Scientist: The target is Holliday junction resolvase, with this sequence: MAMRGYYGEKRRINEMRKAGWIGFRLTGTVGDLSYGADVVFLRRNPFNGEIEVRIEQIKFTSKDVYYFDKRARSEWKRLRKLSEKLKIPCYFVVYFKNKGKVVLKVNGEPPKSVRL

The starting binder is a nanobody, numbered sequentially along its chain: QVQLQESGGGTVQPGGSLKLSCSAAPENPDVSYDMGWFRQAPGQEREFVAGIDSDGGSTYYADSVKGRFTISRDNAMNAVYLQMNSVKAEDTAVYYCAAVQVYYEGGKWHDEFYWGQGTQVTVSS

Folding the sequences together gives this model.
């Protein structure tokens, strides 16, 4: 679990770096344990010059569909509360092994499942 | 390093609608670009109108167009769109599509802008 989460987070940080983001892992911090936040990203917004922030929970599956089970739904709800408290956009990012990813903005209720 | 082609400009009445399109042809498909629209009226500096990040998850708008204009993108077609509703005389300008490569290097942020040739939008009675 922890080593798989580490590789998924590292992959996401590398991809986001190509779009100008600096990522900081939160795994094992209060942010992760209390709020379900895996990575915080920072960059300078190219359109207005201000620093923008986004927070992500990152999931990886070897299957063709990702189901939001009890744990994932709990993480979504906690991350939603964090997003509302901080006024910072938060996302779930789901990687499908050797295929692609789905990026979900955290608001409202999570879907029951997601696929490419 | 990316070629941009705008279309959809023309003359529209105040209160009307117009949709601008921009196709992108990147030399390297692995490079991610934020995309946006800027505009320039005669005698004015080019100003930001709307932007959309490379994932398509975040959109940004100048205050003057919020609620009236909508930016969207279709990554499969390498296209970005600007839906202009409730247009006003002040929206008259040449509209430029932009692609922006953002990177962090040497302790600071860098932005490299690439521009289309522009398309004229004229709001008149």
């Amino acid at each position: 679990m922890a080593m798989r989460g580490y590789y998924g987070e590292k992959r996401r940080i590398n991809e986001m770096r190509k779009a100008g983001w600096i990522g900081f892992r939160l795994t094992g911090t209060v942010g992760d344990l209390s709020y379900g936040a895996d990575v915080v990203f920072l960059r300078r917004n190219p359109f207005n010059g201000e620093i923008e922030v986004r927070i992500e929970q990152i999931k990886f599956t070897s299957k063709d569909v990702y189901y939001f089970d009890k744990r994932a739904r709990s993480e979504w709800k906690r991350l939603r509360k964090l997003s509302e408290k901080l006024k910072i956009p938060c996302y779930f990012v789901v990687y499908f092994k050797n295929k692609g990813k789905v990026v979900l903005k955290v608001n409202g209720e999570p879907p029951k499942s997601v696929r490419l | 390093q990316v070629q941009l082609q705008e279309s959809g400009g023309g003359t529209v009445q105040p209160g009307g609608s117009l949709k601008l399109s921009c196709s992108a042809a990147p030399e390297n498909p692995d490079v991610s670009y934020d995309m946006g629209w800027f505009r320039q009226a005669p005698g004015q500096e080019r100003e930001f109108v709307a932007g959309i990040d490379s994932d398509g998850g975040s959109t940004y708008y100048a205050d003057s167009v919020k609620g009236r204009f909508t930016i969207s993108r279709d990554n499969a077609m390498n296209a970005v769109y600007l839906q202009m509703n409730s247009v006003k005389a002040e929206d008259t300008a040449v509209y430029y599509c932009a692609a922006v490569q953002v990177y962090y290097e040497g302790g600071k942020w860098h932005d490299e802008f690439y521009w289309g040739q522009g398309t004229q939008v004229t709001v008149s009675s």

Colleague: Every structure and binding effect here is computed, a plausible estimate rather than a measurement.

Scientist: In the binder's CDR2, D55 forms a salt bridge with target R12, and S58 hydrogen-bonds to target Y91. Do D55E and S58A together impair binding?

Colleague: No, they improve predicted binding, and this variant becomes the parent. E55 pairs with target R12 and K101, rests against M16 and makes a backbone hydrogen bond to R54. A58 only grazes Y91. This variant alone cannot show which substitution helps.

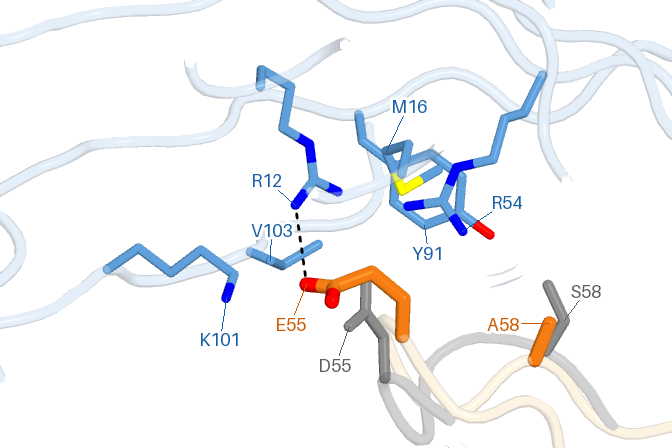
D55E and S58A near target R12, M16, R54, Y91 and K101, with old side chains gray, new ones orange and target residues blue. Here and below, any dashes link polar atoms that lie close in one sampled model; only those that persist from model to model count as bonds in the text.

Scientist: Binder G51 in CDR2 brushes target F47. V102 in CDR3 contacts target G20 and P46, sharing a backbone hydrogen bond with G20. Do G51W and V102W leave affinity intact?

Colleague: No, predicted affinity drops sharply, and no reliable binding arrangement emerges. Either tryptophan could be too bulky for its site.

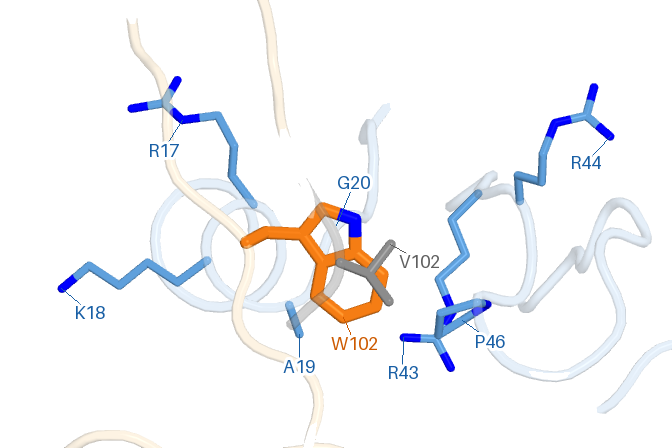
V102W beside target G20, R43, R44 and P46.

Scientist: E55D reverts the binder glutamate that pairs with target R12 and K101, while keeping A58. Does this variant bind more tightly than the parent?

Colleague: No, about as tightly in the prediction, so E55 stays. D55 makes both salt bridges and touches target V103 instead of M16 and R54. Either acid seems to suit this basic patch, which points to S58A as the source of the earlier gain.

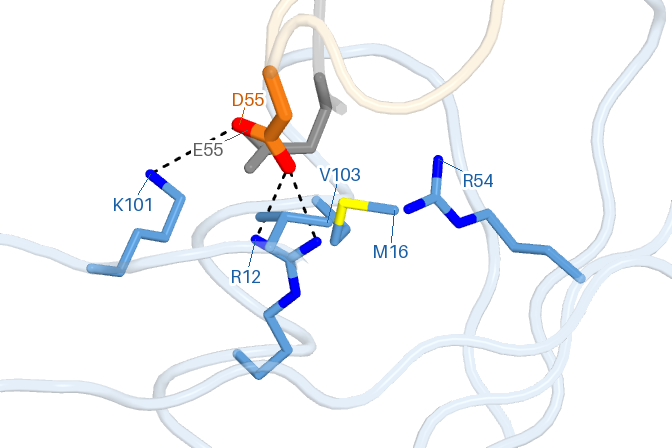
E55D among target R12, M16, R54, K101 and V103.

Scientist: I need a binder at least as good as the parent. D111 in CDR3 forms a salt bridge with target R44 and lies against P46. Does D111R clear that bar?

Colleague: No, it is predicted to fall far short. R111 still touches P46 and hydrogen-bonds to its backbone, but the salt bridge is gone. Other contacts shift, with binder Y60 leaving target F47. Placing a positive charge beside R44 probably causes repulsion.

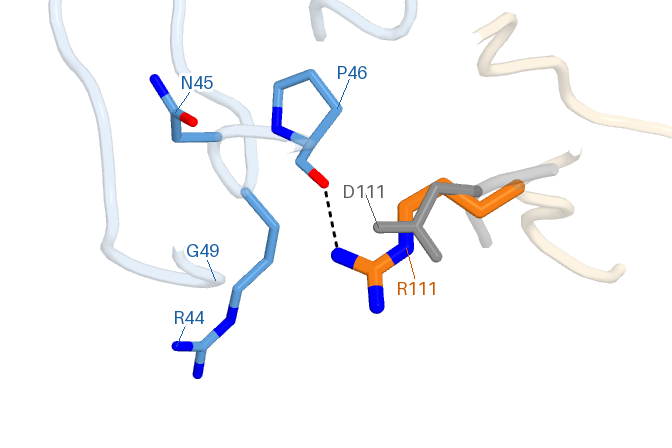
D111R near target R44, N45 and P46.

Scientist: Binder M35 in CDR1 grazes target F47. W109 in CDR3 lies against target I22, R43, R44 and I51 and hydrogen-bonds to the G20 backbone. Do M35F and W109N impair binding?

Colleague: Yes, predicted binding is severely impaired, and the binder cannot be placed with confidence. Losing the broad tryptophan ring is a plausible cause, though M35F may contribute.

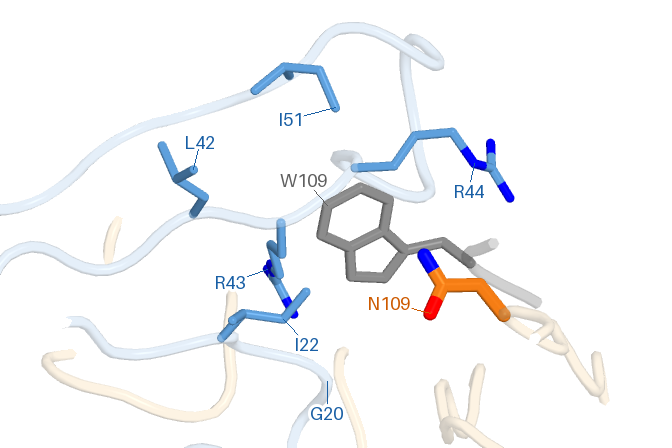
W109N, laid onto the parent's pose, near target G20, I22, R43, R44 and I51.

Scientist: F113 in CDR3 rests on target P46. Does F113W leave affinity intact?

Colleague: Yes, computed affinity holds. The larger ring reaches target F47 as well as P46, but that brings no clear benefit, so the parent keeps F113.

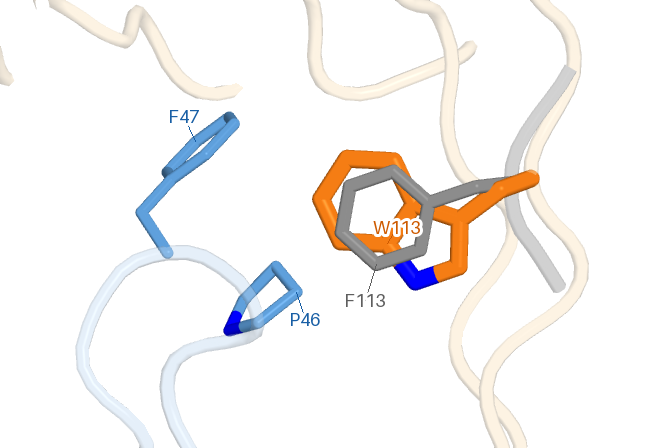
F113W beside target P46 and F47.

Scientist: Binder G51 lightly touches target F47, while Y60 in CDR2 leans on that ring and hydrogen-bonds to target E52. Does the variant with G51L and Y60N bind more tightly than the parent?

Colleague: No, it is expected to bind far less tightly, and its placement is uncertain. Leucine may crowd F47, or asparagine may fail to replace the tyrosine's aromatic packing. Both variants that enlarge G51 carry another substitution, so neither isolates its role.

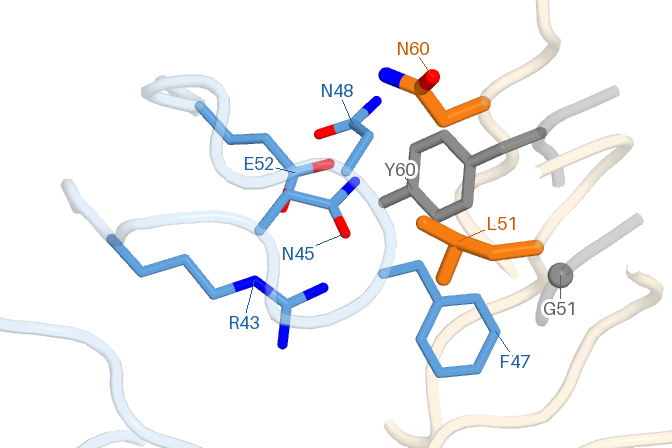
Y60N and G51L near target R43, F47 and E52.

Scientist: D111E lengthens the binder acid that meets target R44 and P46. Is this variant at least as good as the parent?

Colleague: Yes, it matches the parent in the prediction, though it is not carried forward. E111 keeps both contacts, while binder E55 loses those with target M16 and R54. The site apparently tolerates a little extra length.

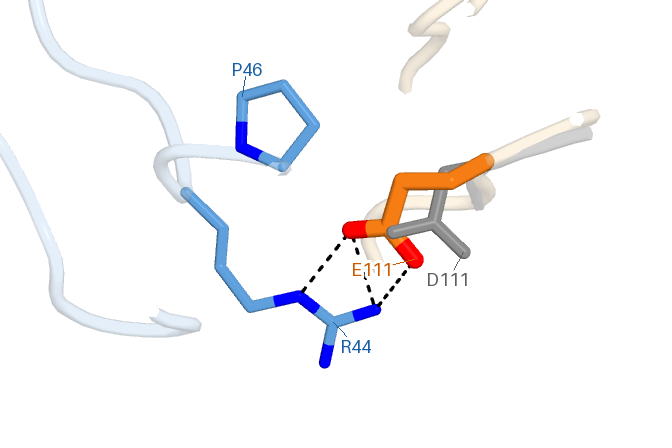
D111E beside target R44 and P46.

Scientist: Binder S32 in CDR1 skims target K18 and A19, and binder D111 pairs with target R44. Do S32A and D111R together impair binding?

Colleague: Yes, modelled binding is much weaker. A32 has no stable contact, and R111 keeps only P46. Binder Y60 gains a hydrogen bond to target R43, but binder V102 loses its backbone bond with target G20. Arginine is the likely culprit, since it does similar harm alone.

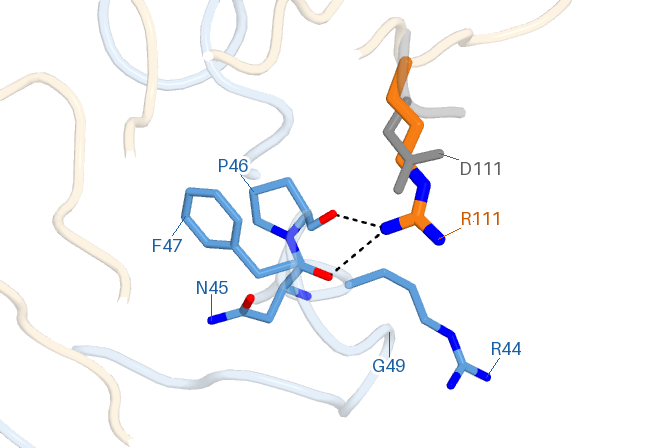
D111R near target R44, P46 and F47.

Scientist: D111N removes the charge from the binder aspartate that pairs with target R44 and touches P46. Does it leave affinity intact?

Colleague: Predicted affinity actually increases, making this the new parent. N111 stays against P46 without the salt bridge, and binder E55 loses its contacts with target M16 and R54. The contacts do not explain the gain. Perhaps a neutral amide costs less to withdraw from water than a charged acid does.

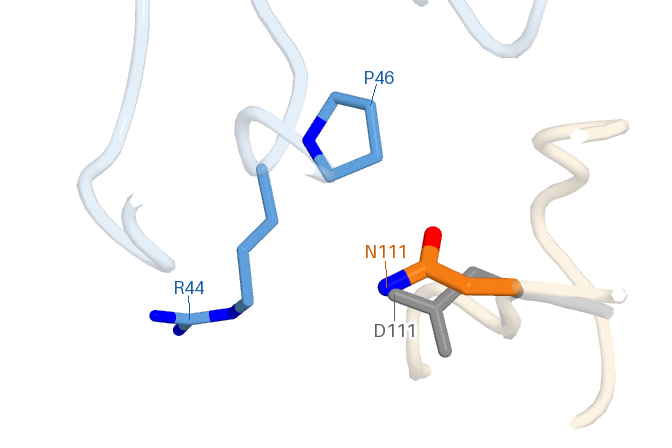
D111N beside target R44 and P46.

Scientist: G57 in CDR2 scarcely reaches target Y91. Does the G57V variant bind more tightly than the parent?

Colleague: Yes, it is predicted to bind more tightly, and it becomes the parent. V57 nestles against target Y91 and V103. Valine probably covers a hydrophobic patch on these strands that glycine, having no side chain, leaves exposed.

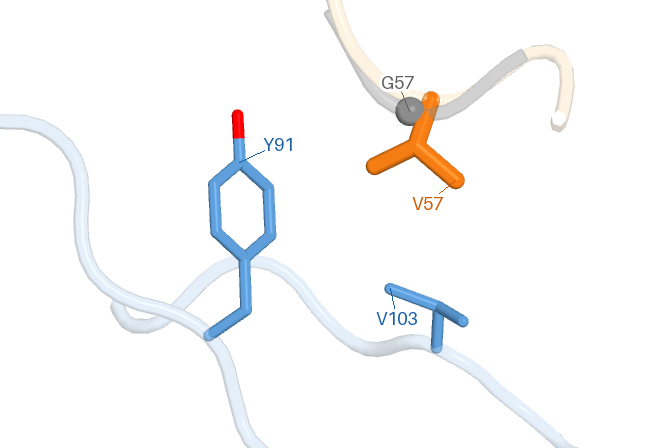
G57V beside target Y91 and V103.

Scientist: Y104 in CDR3 sits against target I22. If I need to at least match the parent, does Y104I qualify?

Colleague: Yes, its computed binding is comparable, though Y104 stays. Isoleucine also meets I22, suggesting that this contact needs nonpolar surface rather than an aromatic ring specifically.

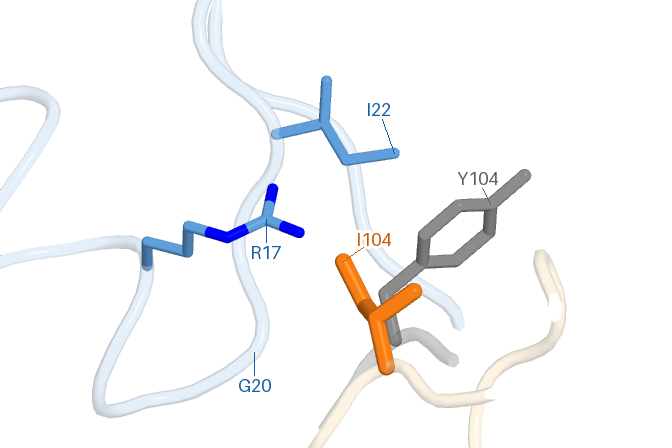
Y104I near target R17, G20 and I22.

Scientist: Binder S32 now rests on target A19, and I52 in CDR2 just brushes target F47. Do S32G and I52T impair binding?

Colleague: No, predicted binding is left intact, and the parent stands. G32 forms a backbone-to-backbone hydrogen bond with target K18, while T52 remains marginal to F47. Neither original side chain seems to contribute much.

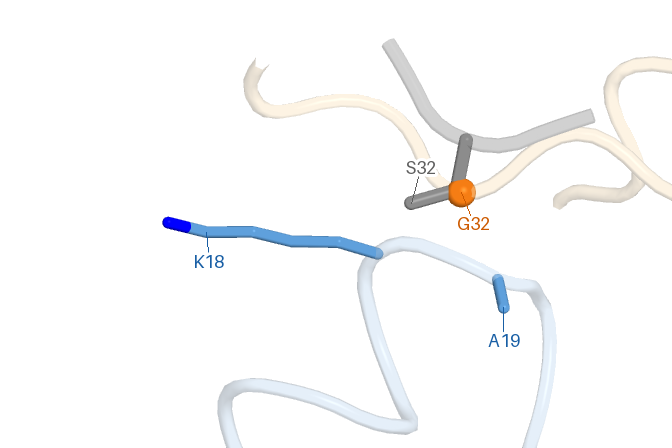
S32G beside target K18 and A19.

Scientist: Binder N111 lies against target P46. Does N111S leave affinity intact?

Colleague: Yes, expected affinity is about the same, so N111 remains. Serine hardly reaches P46, which suggests that being small and neutral matters more here than the amide's particular contacts.

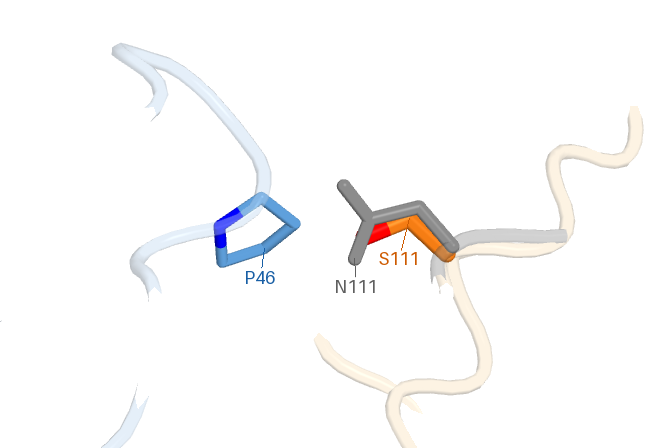
N111S beside target P46.

Scientist: S32A alone removes the hydroxyl from the binder serine on target A19. Does this variant bind more tightly than the parent?

Colleague: No, about as tightly by prediction, and it is not kept. A32 touches target K18 and A19 and shares a backbone hydrogen bond with K18. Its harmlessness here fits D111R being the problem when the two are combined.

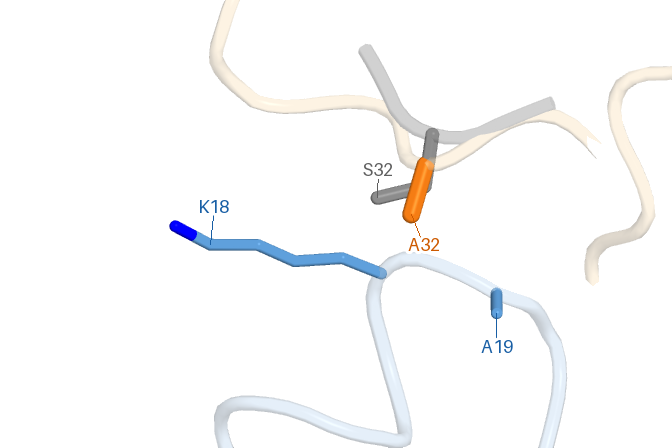
S32A beside target K18 and A19.

Scientist: Y103 in CDR3 makes only glancing contact with target G20. Is the Y103H variant at least as good as the parent?

Colleague: Yes, it is modelled as a match, and Y103 stays. Histidine touches G20 just as lightly, so this side chain probably matters little to the interface.

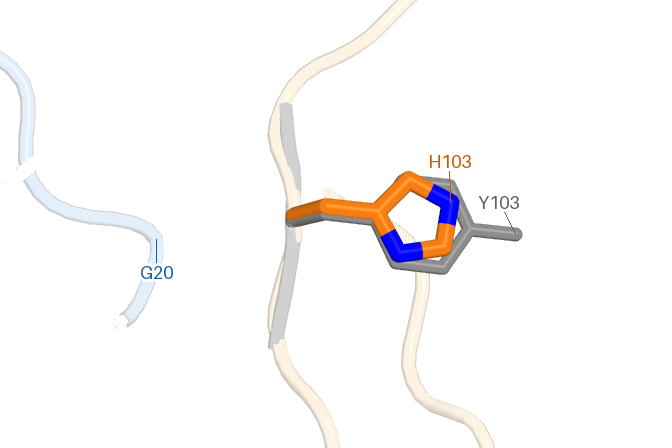
Y103H beside target G20.

Scientist: Which design is best overall?

Colleague: The one carrying D55E, G57V, S58A and D111N, which has a confidently modelled interface and far better predicted binding than the start: QVQLQESGGGTVQPGGSLKLSCSAAPENPDVSYDMGWFRQAPGQEREFVAGIDSEGVATYYADSVKGRFTISRDNAMNAVYLQMNSVKAEDTAVYYCAAVQVYYEGGKWHNEFYWGQGTQVTVSS

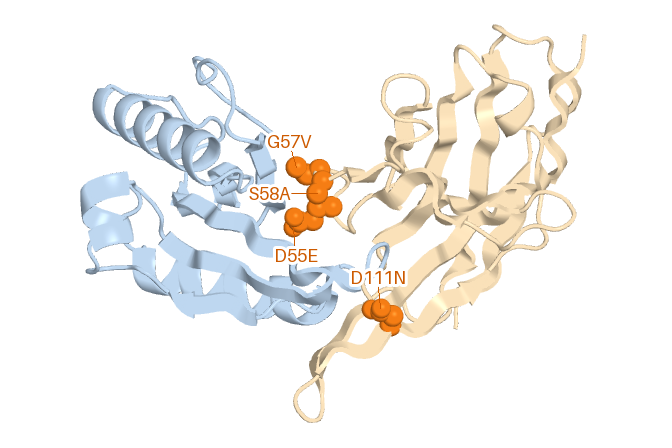
The whole final complex, with the target pale blue, the binder pale orange and side chains that differ from the start as orange spheres.

Scientist: What does this target want from a binder?

Colleague: The predictions favor nonpolar cover for the target's P46 and F47 loop, supplied by binder F38, F48, Y60, V100 and V102. Nearby, binder W109 spreads across target I22, R43 and R44, and both it and V102 hydrogen-bond to the target's G20 backbone. Acids meet the basic residues: binder D34 pairs with target R43, binder D53 with target R54, and either acid at binder 55 with target R12 and K101.

Yet an available salt bridge is not always worth making. At binder 111, beside target R44, neutral asparagine or serine is favored over an acid. Near target Y91, the preference is for valine at binder 57 and apparently alanine at 58. Binder positions 32, 52, 103, 104 and 113 tolerate the substitutions tried.

The predictions argue against arginine at binder 111. They also counsel caution about enlarging binder G51 or V102, or removing the rings of Y60 or W109, although that evidence comes only from paired substitutions.